User: The target is a bacterial metallopeptidase family protein.

Target sequence: MAATDFDQLVKRALKRIPAEFREIMQRENIAVVVLDWPDPQLVEEVLGDKTDLLYGLFTGIPLPDRQTQDMELPNIIHLFRGPLEQDFPAPGELEREVAITLFHEIGHFMGMDEETLEKRGYG

Starting nanobody, numbered sequentially along the chain: EVQLVESGGGLVQPGRSLTLSCAASGFPIYIAAAGWYRQAPGKQRELVAAIFDETTMYADSVKGRFTISRDNAKNSIYLQMNSLRPEDTALYYCAAREVGGTTQYWGQGTQVTVSS

Predicted structure:
């Protein structure tokens, strides 16, 4: 899928997320950035195996740990197009998985641990 | 080892221009949210400009006068400062956020002094 088509798919996937979470992303100025592939060393640090597929990653200060702040460098959710397209090649399937990935990373911003995310069906 | 090294600061007259440079090593700058902060004497450090992906952000006080840019081949970001004013006098810091983490990398800072 071309990069511009994936960006449009991401916009559609964002509409699948509950409105309250989209409002949090806007209020907290959380940016979504698309990269093709993660660095294998990063994958090992996050997943424990550099050969696993990493779909997304939150970078920044989680909401429970934030202080009232003026303008700062943004919090970022990275989406990794390569892994996502490899595991979910059908466009409808891809869009749904991108939405799941985004919501999972919003959970990290909210300070949720992996157990809580799994219980809510996002893991 | 991650490092950010600023350069280009100096003493300039009001209305003149100056370009700050920040060379990054130890990680590719283009995957990070990166930018310029400044701290004037007796004031808190403030974000002046940020760049991430294809997006740029600016503090209201510098919009239209300052431009942030990135050169991926040189692994560097820049701050073009035009129409400089005495209130732009500050120590300017390059900063970048660690991808996947909460750590923010900082340079040593480069002084910009705008005075007649």
């Amino acid at each position: 899928m071309a990069a511009t088509d994936f960006d449009q798919l991401v916009k559609r996937a964002l509409k699948r997320i509950p409105a309250e979470f989209r409002e949090i992303m806007q209020r907290e100025n959380i940016a979504v950035v698309v990269l093709d592939w993660p660095d294998p060393q990063l994958v090992e640090e996050v997943l424990g195996d550099k050969t696993d597929l990493l779909y997304g990653l939150f970078t920044g200060i989680p909401l429970p740990d934030r202080q009232t702040q003026d303008m700062e460098l943004p919090n970022i959710i990275h989406l990794f197009r390569g892994p996502l397209e490899q595991d979910f090649p059908a466009p409808g399937e891809l869009e749904r998985e991108v939405a799941i990935t985004l919501f999972h990373e919003i959970g990290h911003f909210m300070g949720m641990d992996e157990e809580t995310l799994e219980k809510r069906g996002y893991g | 080892e991650v490092q950010l090294v600023e350069s280009g600061g100096g003493l300039v007259q009001p209305g003149r221009s100056l370009t700050l440079s920040c060379a990054a090593s130890g990680f590719p700058i283009y995957i990070a949210a990166a930018g310029w902060y400044r701290q004037a004497p007796g004031k808190q450090r403030e974000l002046v400009a940020a760049i991430f992906d294809e997006t740029t952000m600016y503090a209201d006080s510098v919009k239209g006068r300052f431009t942030i840019s990135r050169d991926n081949a040189k692994n560097s970001i820049y701050l073009q400062m035009n129409s400089l004013r005495p209130e732009d006098t500050a120590l300017y810091y390059c900063a970048a956020r660690e991808v996947g983490g909460t750590t923010q990398y900082w340079g040593q800072g480069t002084q910009v002094t705008v005075s007649s």

All structures and binding effects here come from computation rather than measurement.

Would the replacement Ile31Leu hurt the binder's predicted grip on the target?

Advisor: Yes, it is predicted to weaken binding. In CDR1, Ile31 rests against the target's Leu35 and makes a backbone hydrogen bond to its His78. With leucine the pose shifts: the residue meets target Leu42 and Glu45 instead, and binder Ala33 leaves target Pro74 and Ile76. Both side chains are hydrophobic, so shape probably matters. The starting design remains the incumbent, the best so far.

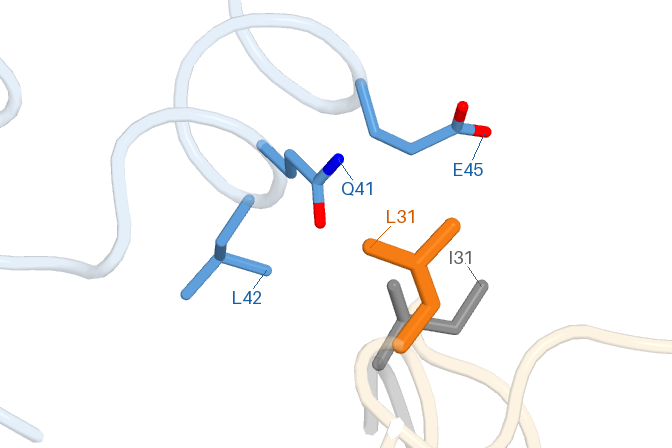
Ile31Leu near target Gln41, Leu42 and Glu45, with the old binder laid onto the new pose, the old side chain gray, the new one orange and target residues blue. In every panel, a dashed line is a polar contact in that particular model; a bond that most other predictions lack is treated as absent in the text.

User: Is predicted binding impaired by Val99Ile?

Advisor: Not at all; it is enhanced in the prediction, and this variant becomes the incumbent. Val99 in CDR3 only grazes the target, whereas isoleucine settles against target Leu42 and His78, probably because its extra carbon closes a gap. Binder Arg97 also gains a hydrogen bond to target Asn75, although binder Ile31 loses its original contacts.

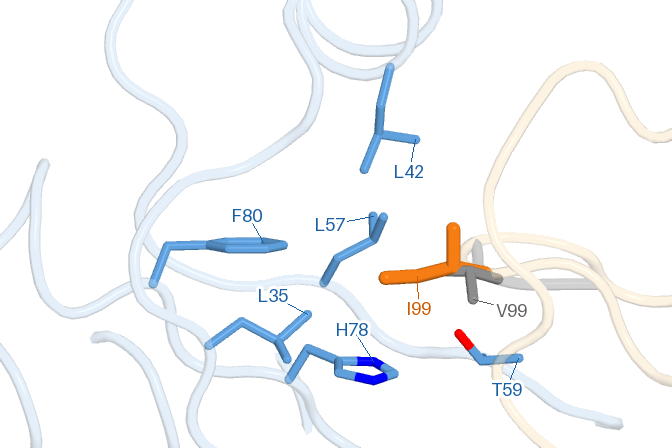
Val99Ile with target Leu42, Leu57, Thr59 and His78.

User: So if I introduce Ile29Val, does predicted binding go down?

Advisor: No, it is expected to hold steady. This CDR1 residue keeps its contact with target Leu42 and trades Glu45 for Gln41, so the smaller branched side chain seems adequate. The incumbent keeps Ile29.

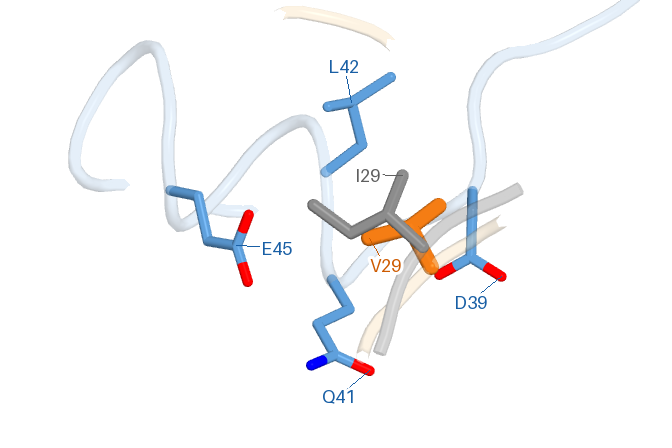
Ile29Val with target Gln41, Leu42 and Glu45.

User: How would Ala33Met+Glu98Pro change the binder's modelled engagement?

Advisor: The pair strengthens modelled engagement, and both replacements carry forward. Ala33 in CDR1 touches only target Pro74, while the long, flexible methionine also reaches Thr59 and the hydrophobic Leu73 and Ile76. In CDR3, Glu98 brushes target Thr59, and proline makes no lasting contact. The pose shifts, bringing binder Tyr30 against target Gln41 and binder Ile31 against target Glu45. Methionine's packing is a plausible cause, but this step cannot separate it from proline stiffening the loop.

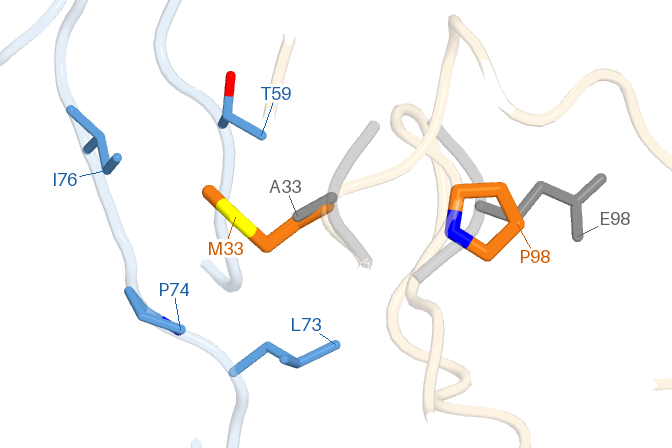
Ala33Met+Glu98Pro with target Thr59, Leu73, Pro74 and Ile76, the old binder laid onto the new pose.

User: Does Ala34Met give the target a stronger predicted partner than the incumbent?

Advisor: No, an equivalent one is predicted. Either side chain at this CDR1 position only skims target Leu73, so the added length appears to find nothing useful. Binder Asp53 also comes near the similarly charged target Asp39. Ala34 stays.

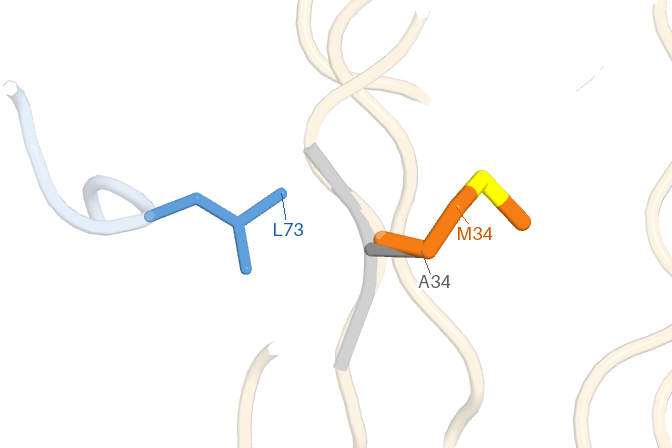
Ala34Met with target Leu73.

User: Could Ile31Leu+Met33Val give the binder a tighter computed hold?

Advisor: No, the computed hold is far looser, and the incumbent stands. Leu31 adds target Leu42 to the Glu45 contact, but Val33 keeps only target Leu73, giving up Thr59, Pro74 and Ile76. In the binder's framework, Arg70 loses its salt bridge to target Asp39, and Asn72 its hydrogen bonds to target Asp39 and Gln41. Valine may be too short, though leucine, unfavorable alone in the first step, may share the blame.

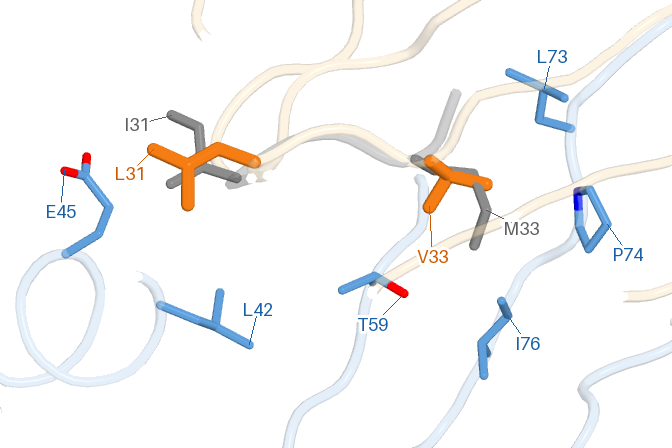
Ile31Leu+Met33Val with target Leu42, Glu45, Leu73, Pro74 and Ile76.

User: Would Tyr30Ile hurt the predicted grip?

Advisor: No, it is predicted to improve it, and Ile30 joins the incumbent. This CDR1 residue still lies against Gln41 and Leu42 on a target helix and now meets Asp39 too. Binder Pro28 gains contact with target Glu45, and binder Asp53 with target Pro38, although binder Asn72 loses its hydrogen bond to target Gln41. A more compact side chain may let the loop sit closer.

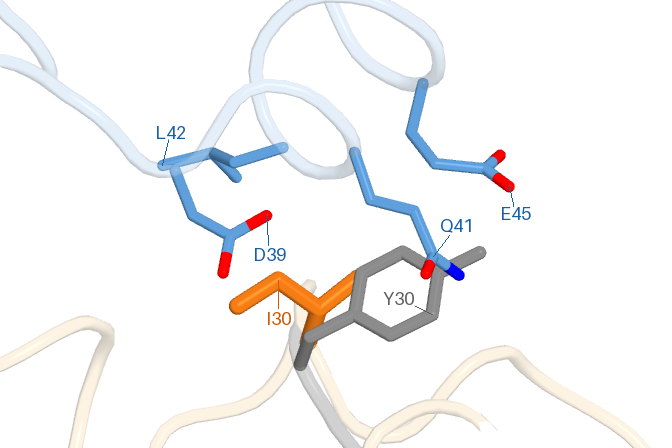
Tyr30Ile with target Asp39, Gln41, Leu42 and Glu45.

User: Is modelled binding impaired by Pro28Met+Phe52Tyr?

Advisor: Yes, modelled binding is severely impaired, so neither is kept. In the incumbent, CDR1's Pro28 touches target Glu45, and CDR2's Phe52 nestles among target Leu42, Leu57, Thr59 and His78. The variant cannot be placed reliably, so its contacts are unknown. A tyrosine hydroxyl might suit that partly hydrophobic site poorly, but removing proline could also loosen CDR1.

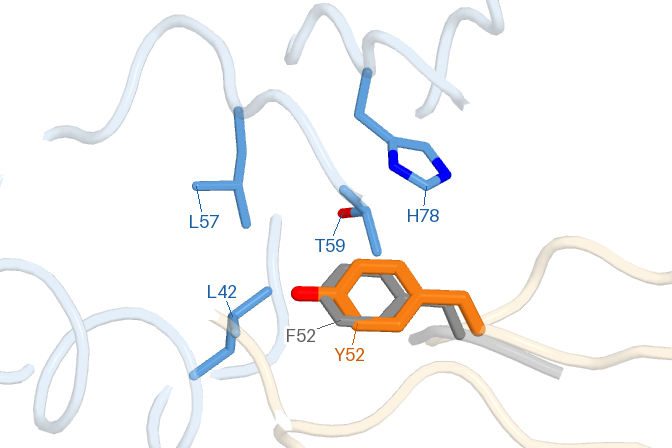
Phe52Tyr with target Leu42, Leu57, Thr59 and His78.

User: If I introduce Ile99Leu, does computed binding drop?

Advisor: No, computed binding stays about level. In the current pose, binder Ile99 lies against target Leu57 and Thr59, and leucine does likewise, suggesting that either branching pattern fits. The incumbent retains isoleucine.

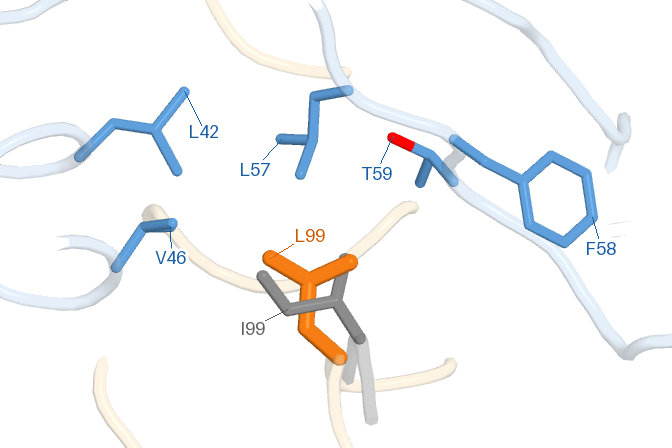
Ile99Leu with target Leu42, Leu57 and Thr59.

User: How would Phe52Tyr+Gln104Ile change predicted engagement?

Advisor: It greatly weakens predicted engagement, and the incumbent is unchanged. No trustworthy pose emerges to show new contacts. Besides altering the well-packed Phe52, the pair removes CDR3's Gln104, which hydrogen-bonds to the backbone of target Met71 and Leu73 as an isoleucine side chain cannot. Both steps containing Tyr52 fare badly, which casts suspicion on it without isolating it.

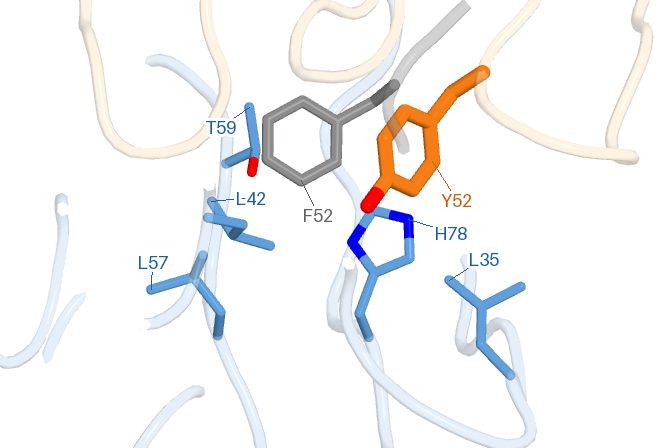
Phe52Tyr with target Leu35, Leu42, Leu57, Thr59 and His78.

User: Is Asp53Tyr expected to make a stronger partner for the target?

Advisor: No, a much weaker one is expected, so Asp53 stays. This CDR2 aspartate touches target Leu35, Pro38 and Asp39 and hydrogen-bonds to the Asp39 backbone. Tyrosine keeps those contacts, removes the like-charge pairing, and adds target Leu42 and a hydrogen bond to the target's Trp37 backbone. However, binder Phe52 loses Leu42, and binder Arg70 and Asn72 lose their bonds to Asp39. The bulky ring seems to gain contacts at its neighbors' expense.

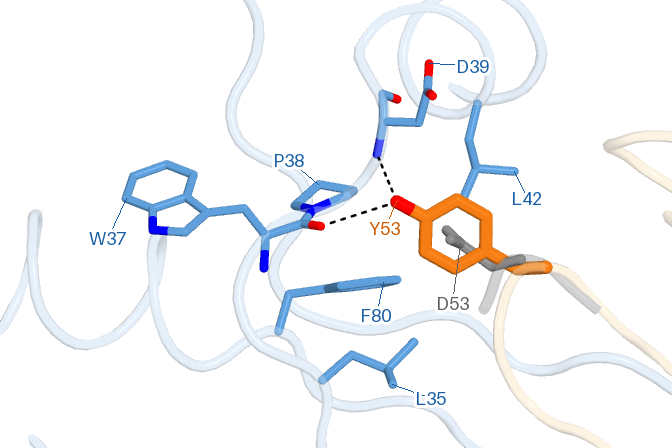
Asp53Tyr with target Leu35, Trp37, Pro38, Asp39 and Leu42.

User: Could Ile31Tyr+Phe52Asn tighten the modelled hold?

Advisor: No, the modelled hold is much looser, and both are dropped. The pose shifts, with Tyr31 meeting target Leu35 rather than Glu45. Asn52 leaves phenylalanine's site and merely brushes target Ala31, Val33 and Ile76, while binder Pro28 and Ile30 lose contacts along the target helix. A small polar residue probably cannot stand in for the ring, though Tyr31 may contribute.

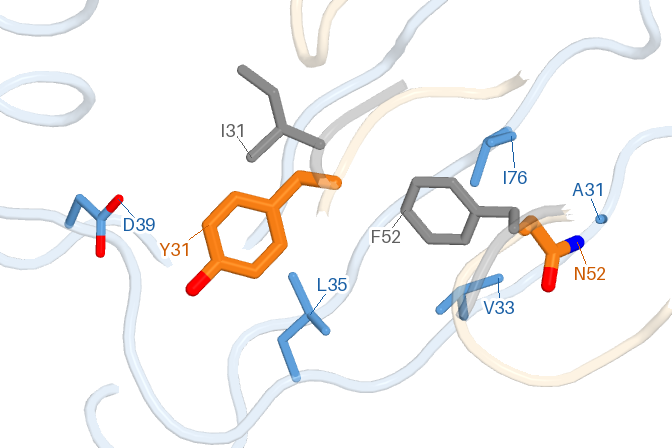
Ile31Tyr+Phe52Asn with target Ala31, Val33, Leu35 and Ile76, the old binder laid onto the new pose.

User: Would Ala50Arg hurt the computed grip?

Advisor: Yes, computed binding weakens sharply, and Ala50 remains. Both side chains at this CDR2 position touch target Pro74. With arginine, however, binder Leu47 and Met57 come away from that proline, and Met57 from target Ile76 too. A long, charged residue likely crowds this hydrophobic patch.

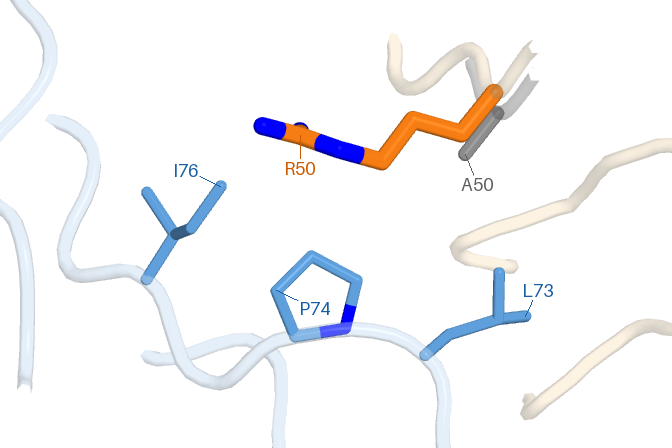
Ala50Arg with target Leu73, Pro74 and Ile76.

User: Is predicted binding impaired by Met33Asn+Asp53Asn?

Advisor: Yes, heavily impaired in the prediction, so the incumbent stands. Asn33 keeps target Leu73 and hydrogen-bonds to the Pro74 backbone, but lacks methionine's packing against Pro74 and Ile76. Asn53 keeps target Leu35 and the Asp39 backbone bond, shedding the like charge along with packing against Pro38 and Asp39. Lost packing may outweigh the polar gains, though each replacement's share is unclear.

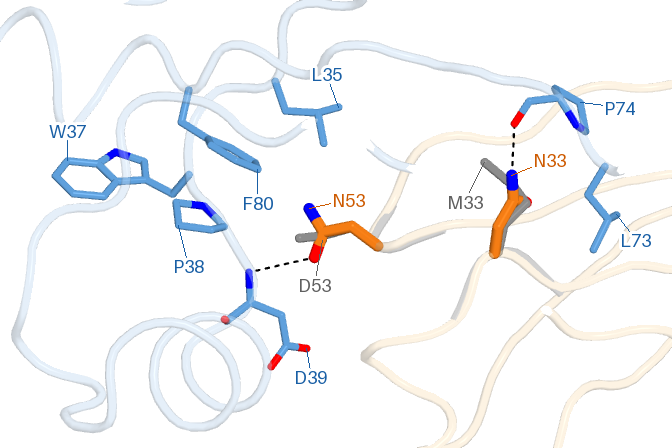
Met33Asn+Asp53Asn with target Leu35, Pro38, Asp39, Leu73 and Pro74.

User: So with Ala95Met, does modelled binding go down?

Advisor: Yes, it drops in the model, and Ala95 is kept. At the base of CDR3, alanine scarcely reaches target Leu73, whereas methionine presses against it. Meanwhile, binder Tyr37 loses its hydrogen bond to that leucine's backbone, and binder Met33 loses target Pro74 and Ile76. Filling the apparent gap seems to displace more useful contacts.

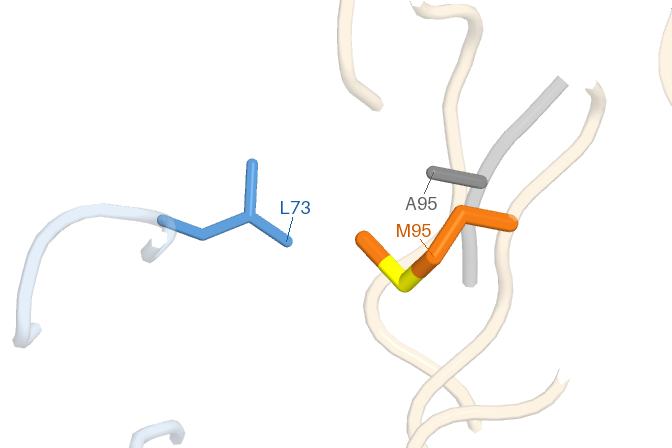
Ala95Met with target Leu73.

User: How would Ile31Trp+Ala34Val change computed engagement?

Advisor: It weakens computed engagement greatly, and neither carries forward. Trp31 meets target Asp39 instead of Glu45, binder Pro28 also loses Glu45, and binder Ile30 loses target Asp39 and Gln41. Val34, like alanine, hardly meets target Leu73. The large ring may unseat CDR1, but an effect of valine cannot be excluded.

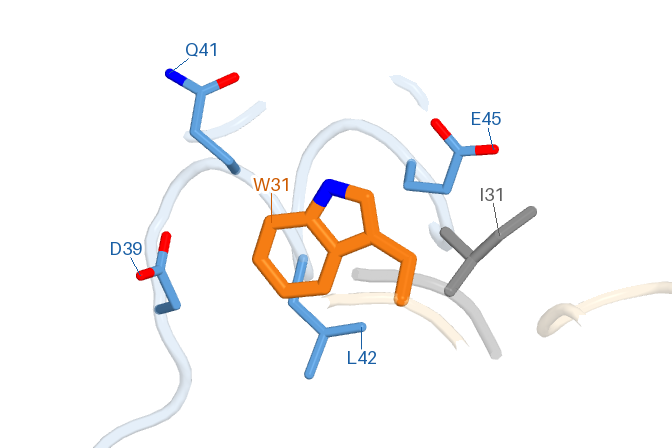
Ile31Trp with target Asp39, Gln41, Leu42 and Glu45.

User: Which design ranks best overall, and what does this target want from a binder?

Advisor: The best carries Tyr30Ile+Ala33Met+Glu98Pro+Val99Ile. It is predicted to bind far better than the start, with a confidently modelled interface.

Its sequence: EVQLVESGGGLVQPGRSLTLSCAASGFPIIIAMAGWYRQAPGKQRELVAAIFDETTMYADSVKGRFTISRDNAKNSIYLQMNSLRPEDTALYYCAARPIGGTTQYWGQGTQVTVSS

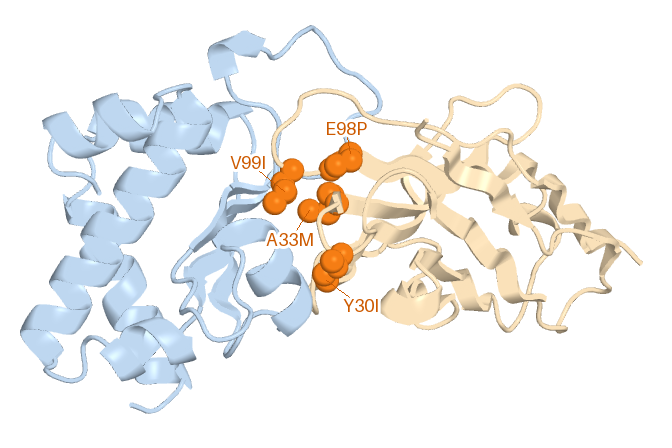
The whole final complex, with the target pale blue, the binder pale orange and side chains that differ from the start as orange spheres.

The predictions favor well-fitted hydrophobic side chains on neighboring target surfaces. Binder Ile30 and Ile31 line the target helix bearing Gln41, Leu42 and Glu45. Binder Phe52, with isoleucine or leucine at 99, covers target Leu57 and Thr59. Binder Met33, introduced together with Pro98, spans target Leu73, Pro74 and Ile76.

They also favor keeping the surrounding polar links: binder Arg70 and Asn72 to target Asp39, and binder Tyr37, Arg97 and Gln104 to the target backbone around Leu73. Binder Asp53 is preferred to tyrosine despite the nearby negative charge.

They disfavor leucine at binder position 31, arginine at 50 and methionine at 95, where contacts are lost elsewhere. Less certainly, because the evidence comes from paired replacements, they argue against aromatics at 31, shorter side chains in place of Met33, and replacing Phe52.